Substitutions in a minibinder against a Streptomyces recombinase family protein

Target, a recombinase family protein from Streptomyces: MEQTATRSHGSGVAPGVRRRVYVYDRHATVLTAVLDIRIDRCRAYAQSHGWDLAGIWLDLGDNALTNDRRPQFDAMCRALENDTGPTVCLVDGFDRLTRDVEQRNAMQFRVAQAGSHCETAGGESDAPAESRRRSLRTPH

Starting binder: GVSVEVDDDDIVTITYDGHTVEMSLEEFEKYAKIAKGMSEEEMLEEIAKLAEGLEDDEDYDLLAEQLLAARLVLLRLQ

Predicted starting complex, target first:
């Protein structure tokens, strides 16, 4: 039995381990054609990187309008915390988290606390420039 | 396909892929002028620019859907 690859953060994914992508979006209106386009762009981006789709989390209607109540974002972050492999939170653009800069920073920090990072379908990333494993605290 | 109808009150109704989008004729003409010649990526970037002054995310999303609908009508007419 060969040992499993070590978990790593960002672009430091071990050889042969596929990153799992968690797609997030929000949309307030009953009209969803633009949402469908953004989701398709995220799927194409993940596919081009050889990532495995873990799921799509959508905050719709009134849940898209708040900064402090995003039940699907929260559920996604809980799923990220429990994922033992390398992950990424993928959005079409960082404004899909929120358009409020301070609240966006808080949401990106929440994803980082879950052991992941955010990327956009345009190729922007909030991971450190150097590939570094998210700190897994060793016992003292 | 895309279908477009204008009623007696100058309300434009655009139907595509099971979606129905309504706007005034004035709004349609504005969005069509903006969307002319745009790629999907350019349209998404333009939505962000047009929405810079909008505080309400619902108004943001409505603008996005209306601009997309106007763009689809232009593509049909080519």
């Amino acid at each position: 039995m060969e040992q499993t690859a070590t978990r790593s953060h960002g672009s430091g994914v071990a050889p042969g381990v596929r990153r799992r992508v968690y797609v997030y979006d929000r949309h307030a209106t009953v009209l969803t054609a633009v949402l469908d386009i953004r989701i398709d762009r995220c799927r194409a981006y993940a596919q081009s990187h050889g990532w495995d789709l873990a799921g799509i989390w959508l905050d719709l209607g009134d849940n898209a309008l708040t900064n402090d109540r995003r039940p699907q974002f929260d559920a996604m972050c809980r799923a990220l915390e429990n994922d033992t492999g390398p992950t990424v939170c993928l959005v079409d653009g960082f404004d899909r988290l929120t358009r409020d800069v301070e609240q966006r920073n808080a949401m990106q920090f929440r994803v980082a606390q879950a052991g992941s990072h955010c990327e956009t379908a345009g190729g922007e990333s909030d991971a450190p420039a150097e590939s570094r494993r998210r700190s897994l605290r060793t016992p003292h | 396909g895309v279908s477009v109808e204008v009623d007696d009150d100058d309300i434009v109704t655009i139907t595509y892929d099971g979606h129905t989008v309504e706007m005034s004729l004035e709004e349609f003409e504005k969005y069509a002028k903006i969307a002319k010649g745009m790629s999907e990526e350019e349209m998404l970037e333009e939505i962000a620019k047009l929405a810079e002054g909008l505080e309400d995310d619902e108004d943001y999303d409505l603008l996005a859907e209306q601009l997309l609908a106007a763009r689809l009508v232009l593509l049909r007419l080519q």

All structures and binding effects here are predictions from computer-built interfaces, not measurements.

1. What does H19→Q + L54→E do to the starting binder? Prediction: Computed binding stays about level. On strand 3, H19 rests against target A33, whereas Q19 lies against target L31 and hydrogen-bonds to T32. Binder position 54 keeps its backbone hydrogen bond to target R99, a bond that needs no particular side chain. The added polar contacts bring no net gain, and the starting design stays.

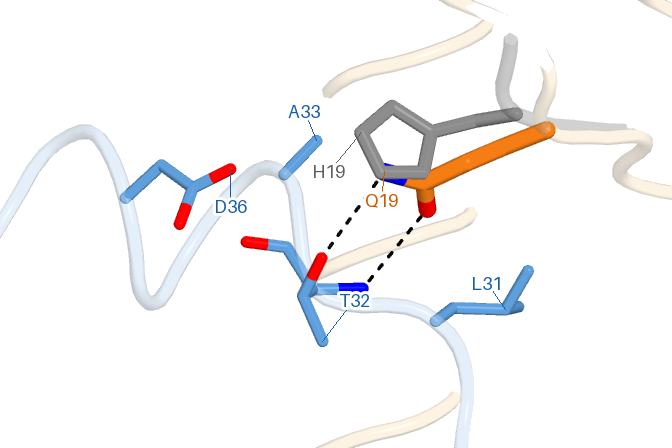
H19→Q near target L31, T32, A33 and D36, with the old side chain gray, the new one orange and target residues blue. In every panel, a dashed line is a polar contact in that particular model; the discussion ignores those that don't recur across predictions.

2. How does D61→T + A64→M fare? Prediction: The mutant ranks far lower and is dropped. In the starting helix 3, D61 touches target H27 and hydrogen-bonds to the backbone of A28, while binder A64 sits against target V34. The mutant has no reliable placement on the target. Threonine may miss the backbone bond, or methionine may crowd a space suited to alanine.

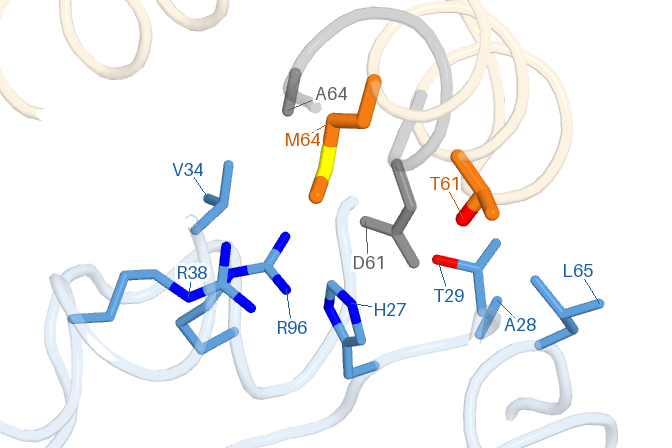
D61→T + A64→M with target H27, A28, T29, V34, R38, L65 and R96.

3. What follows from G1→S + E65→M? Prediction: Computed binding goes down sharply. Binder G1 has no lasting target contact, but E65 nestles against target H27 and L31 through V34, hydrogen-bonding to H27 and the backbone of A33 and V34. Methionine cannot replace those carboxylate bonds, which is the likelier reason that no convincing complex forms.

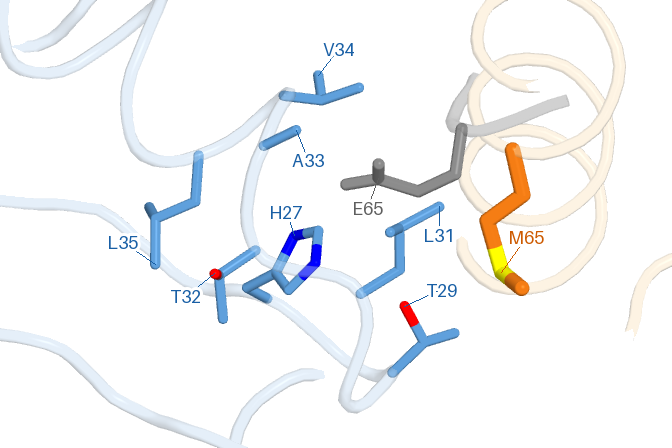
E65→M with target H27, T29 and L31 through L35.

4. Where does E41→D + L44→F rank? Prediction: It ranks higher and becomes the best design so far. On helix 2, L44 meets only target R41, while the broader F44 ring covers target V34, I37, R38 and R41. Binder E41 only grazes that arginine, but D41 forms a salt bridge with it, as binder E40 now does too. Fuller packing and better charge pairing are both plausible causes.

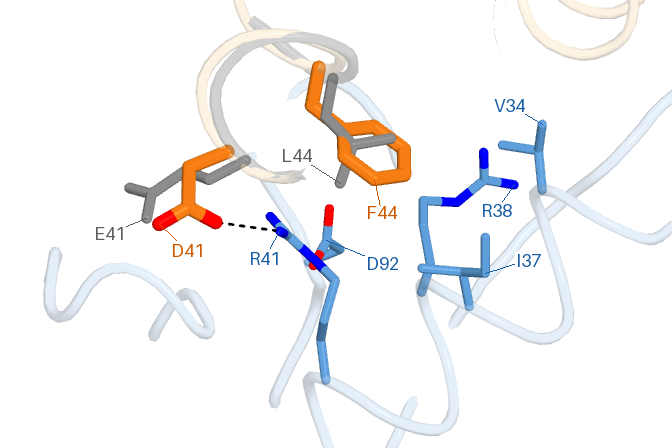
E41→D + L44→F with target V34, I37, R38, R41 and D92.

5. With D41 and F44 in the binder, what does H19→Y + Y60→Q do? Prediction: Computed binding goes down. Y19 keeps the histidine's contacts with target T32 and A33 and adds a hydrogen bond to D36. Binder Y60 bonds to target D95 and leans on R99, whereas Q60 only hydrogen-bonds to R99. Losing a ring against the arginine may be the cost, though Y19 could share the blame.

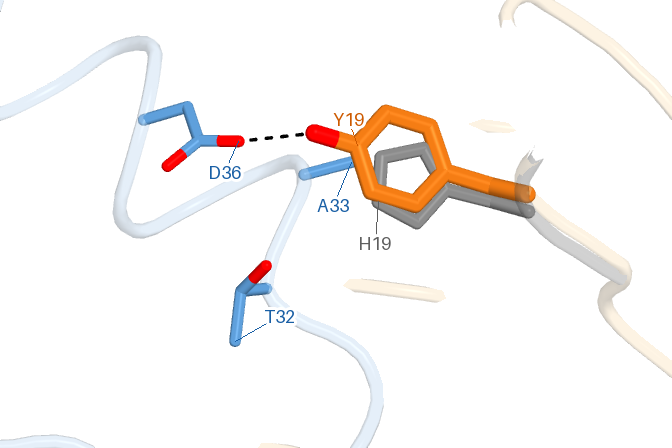
H19→Y with target T32, A33 and D36.

6. What is the effect of A64→L + L68→F? Prediction: This mutant ranks far below the best design so far. Binder A64 touches target V34, and binder L68 covers target A33, V34 and I37. With both enlarged, the binder finds no dependable position. The new side chains are still hydrophobic, so the likely trouble is too much bulk between the helices.

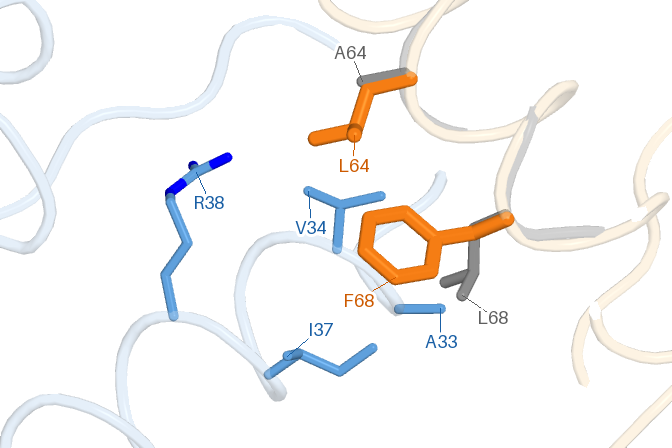
A64→L + L68→F, laid onto the earlier design's pose, with target A33, V34, I37 and R38.

7. How does H19→Y + E65→Q compare? Prediction: Computed binding falls a long way. Y19 again bonds to target D36, but leaves T32. Binder Q65 bonds to the backbone of target L31 and V34, losing the glutamate's bonds to H27 and A33. Binder V21 also leaves target L31, and binder E40 loses its salt bridge. Since methionine also fares badly at 65, the site probably prefers a carboxylate, although neither substitution is tested alone.

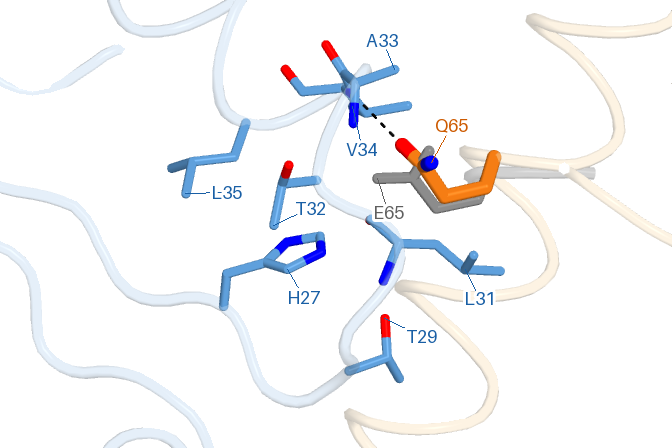
E65→Q with target H27, T29 and L31 through L35.

8. What happens with F44→D + Y60→Q? Prediction: The pair ranks much lower. It removes the binder ring lying across target V34, I37, R38 and R41, along with the tyrosine that meets target D95 and R99, and no trustworthy arrangement emerges. The drop exceeds that of the earlier Q60 mutant, suggesting a penalty for putting charge against the valine and isoleucine.

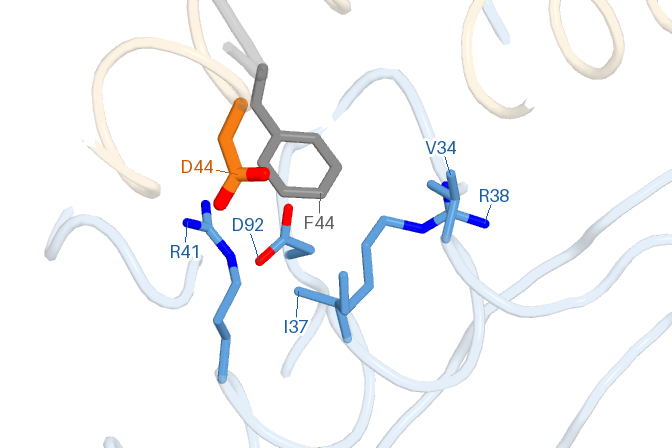
F44→D, laid onto the earlier design's pose, with target V34, I37, R38, R41 and D92.

9. Which way does E40→W + E55→K move computed binding? Prediction: It goes far down. Binder E40 touches target I37 and pairs with R41, while binder E55 only brushes target R99. The mutant's placement is uncertain. Tryptophan cannot make the salt bridge, and lysine puts positive charge near an arginine, so either could be responsible.

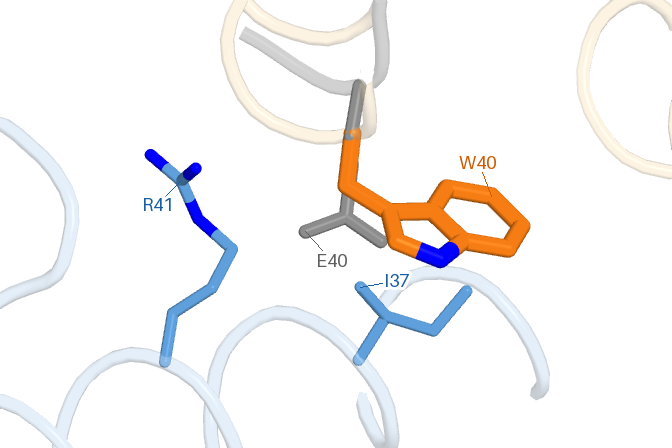
E40→W with target I37 and R41.

10. What about E40→W + D57→W? Prediction: The mutant ranks far lower. Binder D57 forms salt bridges with target R26 and R99, as binder E40 does with target R41. Bulky neutral rings remove the charge pairing at both sites, which may explain why the binder has no clear place to sit.

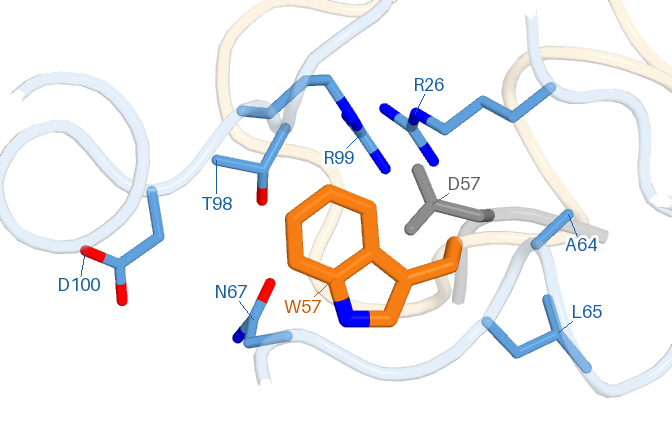
D57→W with target R26, A64, L65, N67, T98, R99 and D100.

11. How does the binder respond to E52→A + D57→E? Prediction: Computed binding goes up, and both substitutions are carried forward. E57 retains the salt bridges to target R26 and R99, and its longer chain also lies against those arginines, L65 and T66. Binder position 52 goes from no stable contact to a faint one with target R99. The extra reach may help, but its effect is not separated from that of A52.

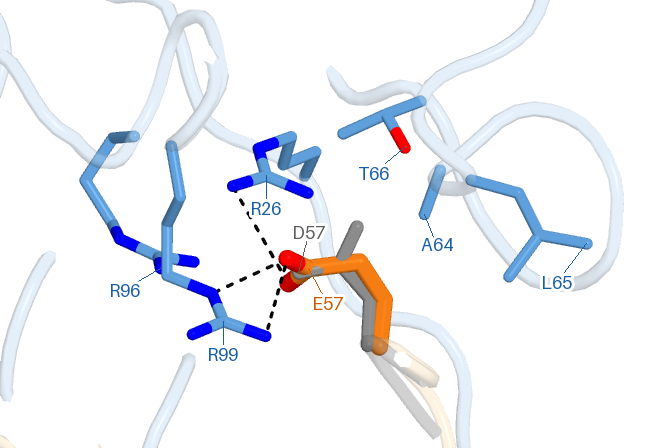
D57→E with target R26, A64, L65, T66, R96 and R99.

12. Where does L50→M + A69→F place? Prediction: It roughly ties with the best design so far and is not kept. Neither residue at binder position 50 engages the target, while F69 reaches target A33, which the alanine does not. Other contacts shift: binder Y60 gains target R96, for example, but binder Y16 leaves target A33 and binder E65 loses its bond to target H27. Gains and losses may cancel.

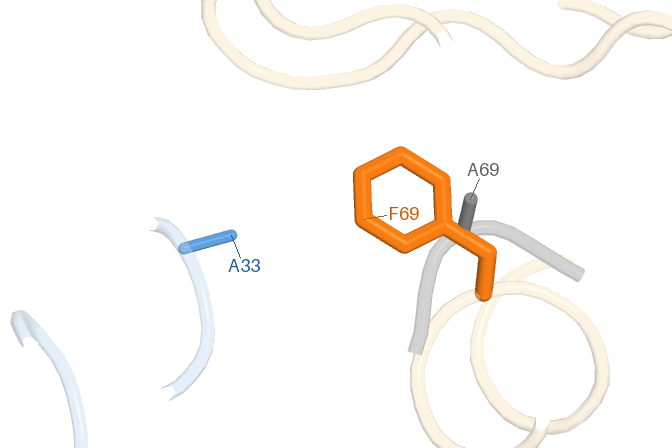
A69→F with target A33.

13. What comes of T20→Y + E57→W? Prediction: Computed binding drops steeply. Binder T20 hardly reaches target L31, whereas binder E57 bridges target R26 and R99. The mutant cannot be placed with confidence. As with the earlier tryptophan at 57, losing the acid between the arginines is the likely cause, though Y20 may contribute.

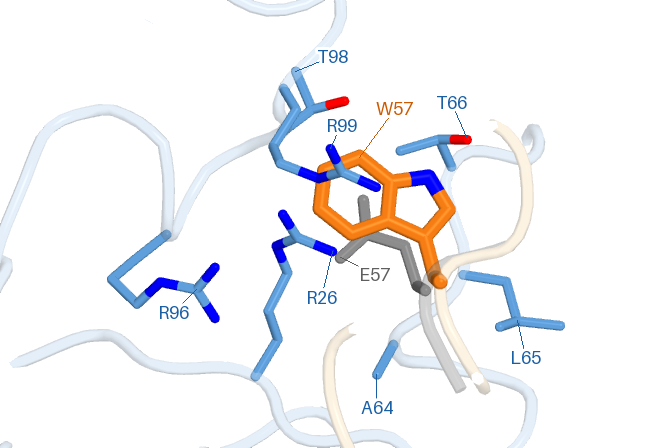
E57→W, laid onto the earlier design's pose, with target R26, A64, L65, T66, R96, T98 and R99.

14. What does A51→G + L72→I do? Prediction: The mutant ranks far higher and becomes the best design so far. Binder A51 by now only skims target R99, and G51 restores the backbone hydrogen bond present at the start. Neither L72 nor I72 holds a target contact. Binder H19 shifts from target T32 to L31, while binder Y16 and E57 lose packing against target A33 and R26, respectively. Removing a methyl group may ease the arginine's approach, but the contacts do not explain so large a gain.

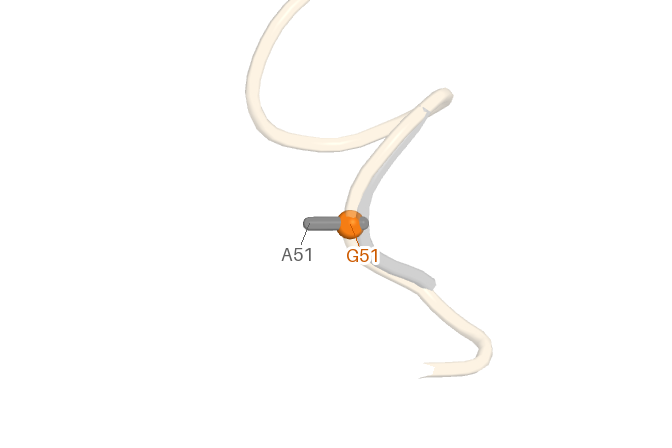
A51→G, with no target residue close enough to be drawn.

15. With G51 and I72 in the binder, how does H19→K + E57→D fare? Prediction: Computed binding is essentially unchanged, and neither substitution is kept. K19 lies against target L31 and A33 just as histidine does. Binder D57 loses target L65 but keeps the salt bridges to R26 and R99, suggesting that charge matters more than length here.

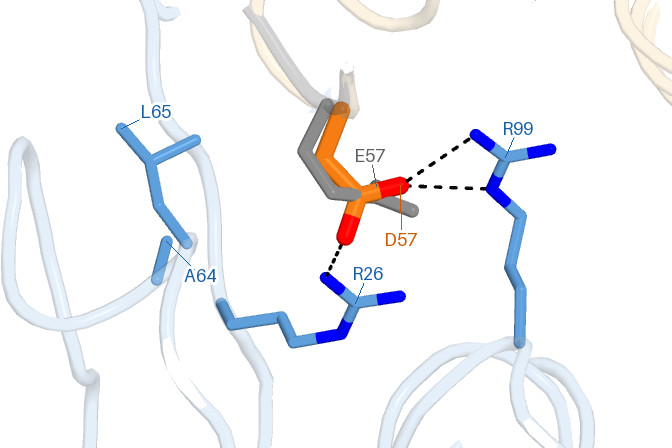
E57→D with target R26, A64, L65 and R99.

16. What is the result of V21→Y + D61→E? Prediction: Computed binding goes down heavily. Y21 touches target L31 as valine does. Binder E61 keeps the aspartate's contacts with target H27 and A28 and adds hydrogen bonds to T29. Despite further new contacts nearby, binder E65 loses target H27 and binder H19 loses target L31. The larger side chains may disturb the fit around this target loop.

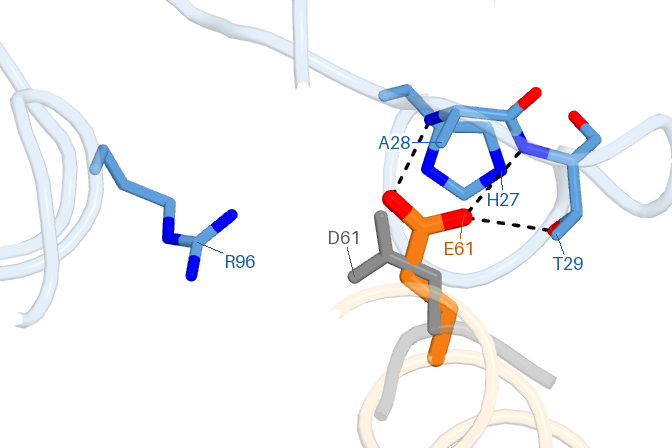
D61→E with target H27, A28, T29 and R96.

17. How does F44→L + E57→D rank? Prediction: It comes out about even, so the best design so far stands. L44 retains only target R41 from the phenylalanine's patch, and binder E40 loses its salt bridge. Binder D57 preserves the contacts with target R26, L65 and R99. The lost packing has little apparent cost, which cautions against crediting F44 alone for the gain in mutant 4.

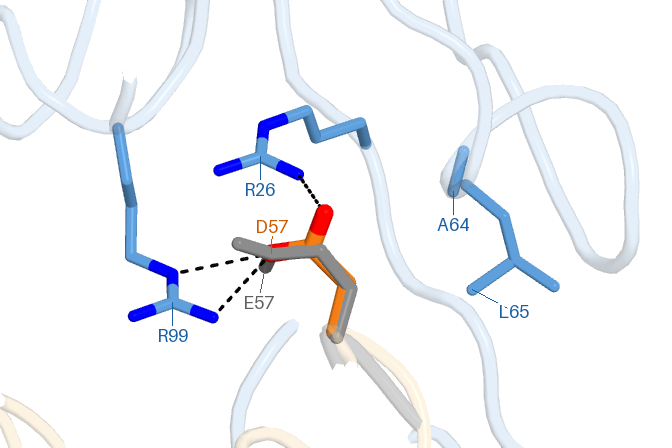
E57→D with target R26, A64, L65 and R99.

18. What follows from D41→I + A64→M? Prediction: The mutant ranks much lower. I41 gives up the salt bridge to target R41 and makes no lasting contact. Binder M64 still meets target V34, but binder E40 loses target I37 and binder F44 loses target R38. Both lost charge and crowding are plausible; every enlargement at 64 accompanies a large drop, always alongside another substitution.

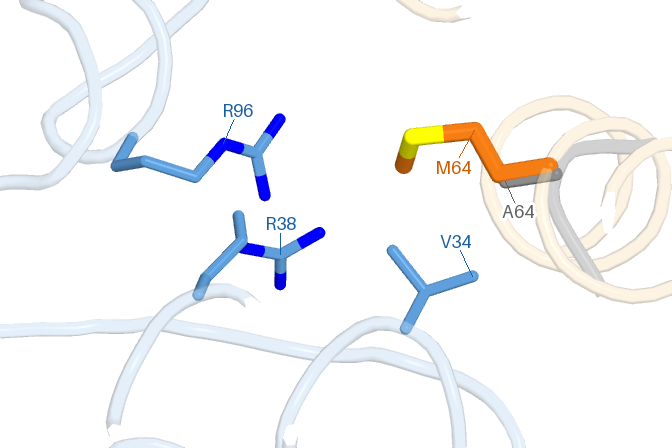
A64→M with target V34, R38 and R96.

19. What happens with L62→K + L68→A? Prediction: Computed binding holds roughly steady, and the pair is not adopted. Either residue at binder position 62 only grazes target T29. Binder A68 gives up the leucine's packing against target A33, V34 and I37, leaving a trace of contact with V34. New contacts from binder Y16, H19 and E40 to target A33, D36 and R41, respectively, may compensate.

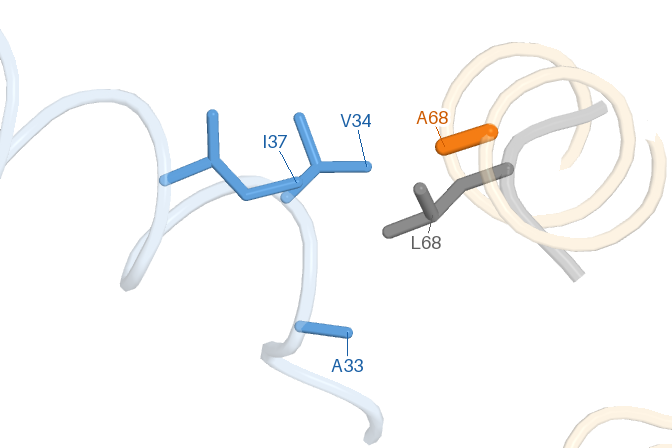
L68→A with target A33, V34 and I37.

The best design overall is mutant 14, which carries E41→D + L44→F + A51→G + E52→A + D57→E + L72→I. It ranks far higher than the start, and its interface is predicted with confidence.

Final binder: GVSVEVDDDDIVTITYDGHTVEMSLEEFEKYAKIAKGMSEDEMFEEIAKLGAGLEDEEDYDLLAEQLLAARIVLLRLQ

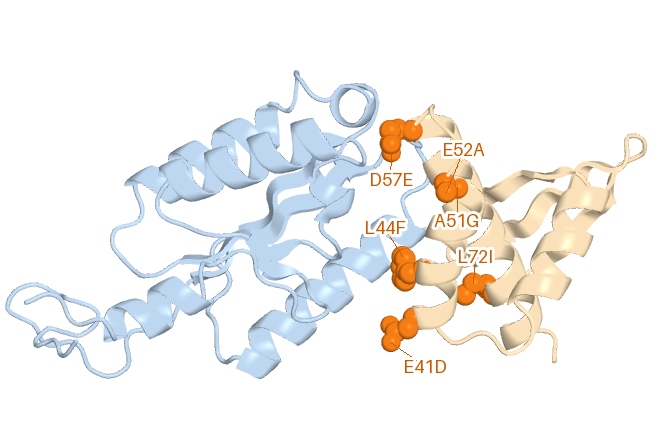
The whole final complex, with the target pale blue, the binder pale orange and side chains that differ from the start as orange spheres.

The predictions favor acidic side chains facing the target's arginines: aspartate or glutamate at binder position 57 for target R26 and R99, and binder E40 and D41 for target R41. They also favor binder D61 and E65, whose carboxylates suit target H27 and the backbone of A28, A33 and V34. Target R99 is further held by the binder's Y60 ring and backbone bonds from G51 and L54. Because the substitutions come in pairs, these individual preferences are inferences.

Against the hydrophobic target surface around V34 and I37, the predictions favor phenylalanine or leucine at binder position 44 and a small alanine at 64. Binder position 68 tolerates leucine or alanine, and position 19 histidine, glutamine or lysine. They disfavor replacing the binder's interface acids with neutral residues, putting aspartate at 44, enlarging 21 and 61 together, and adding bulk at 64.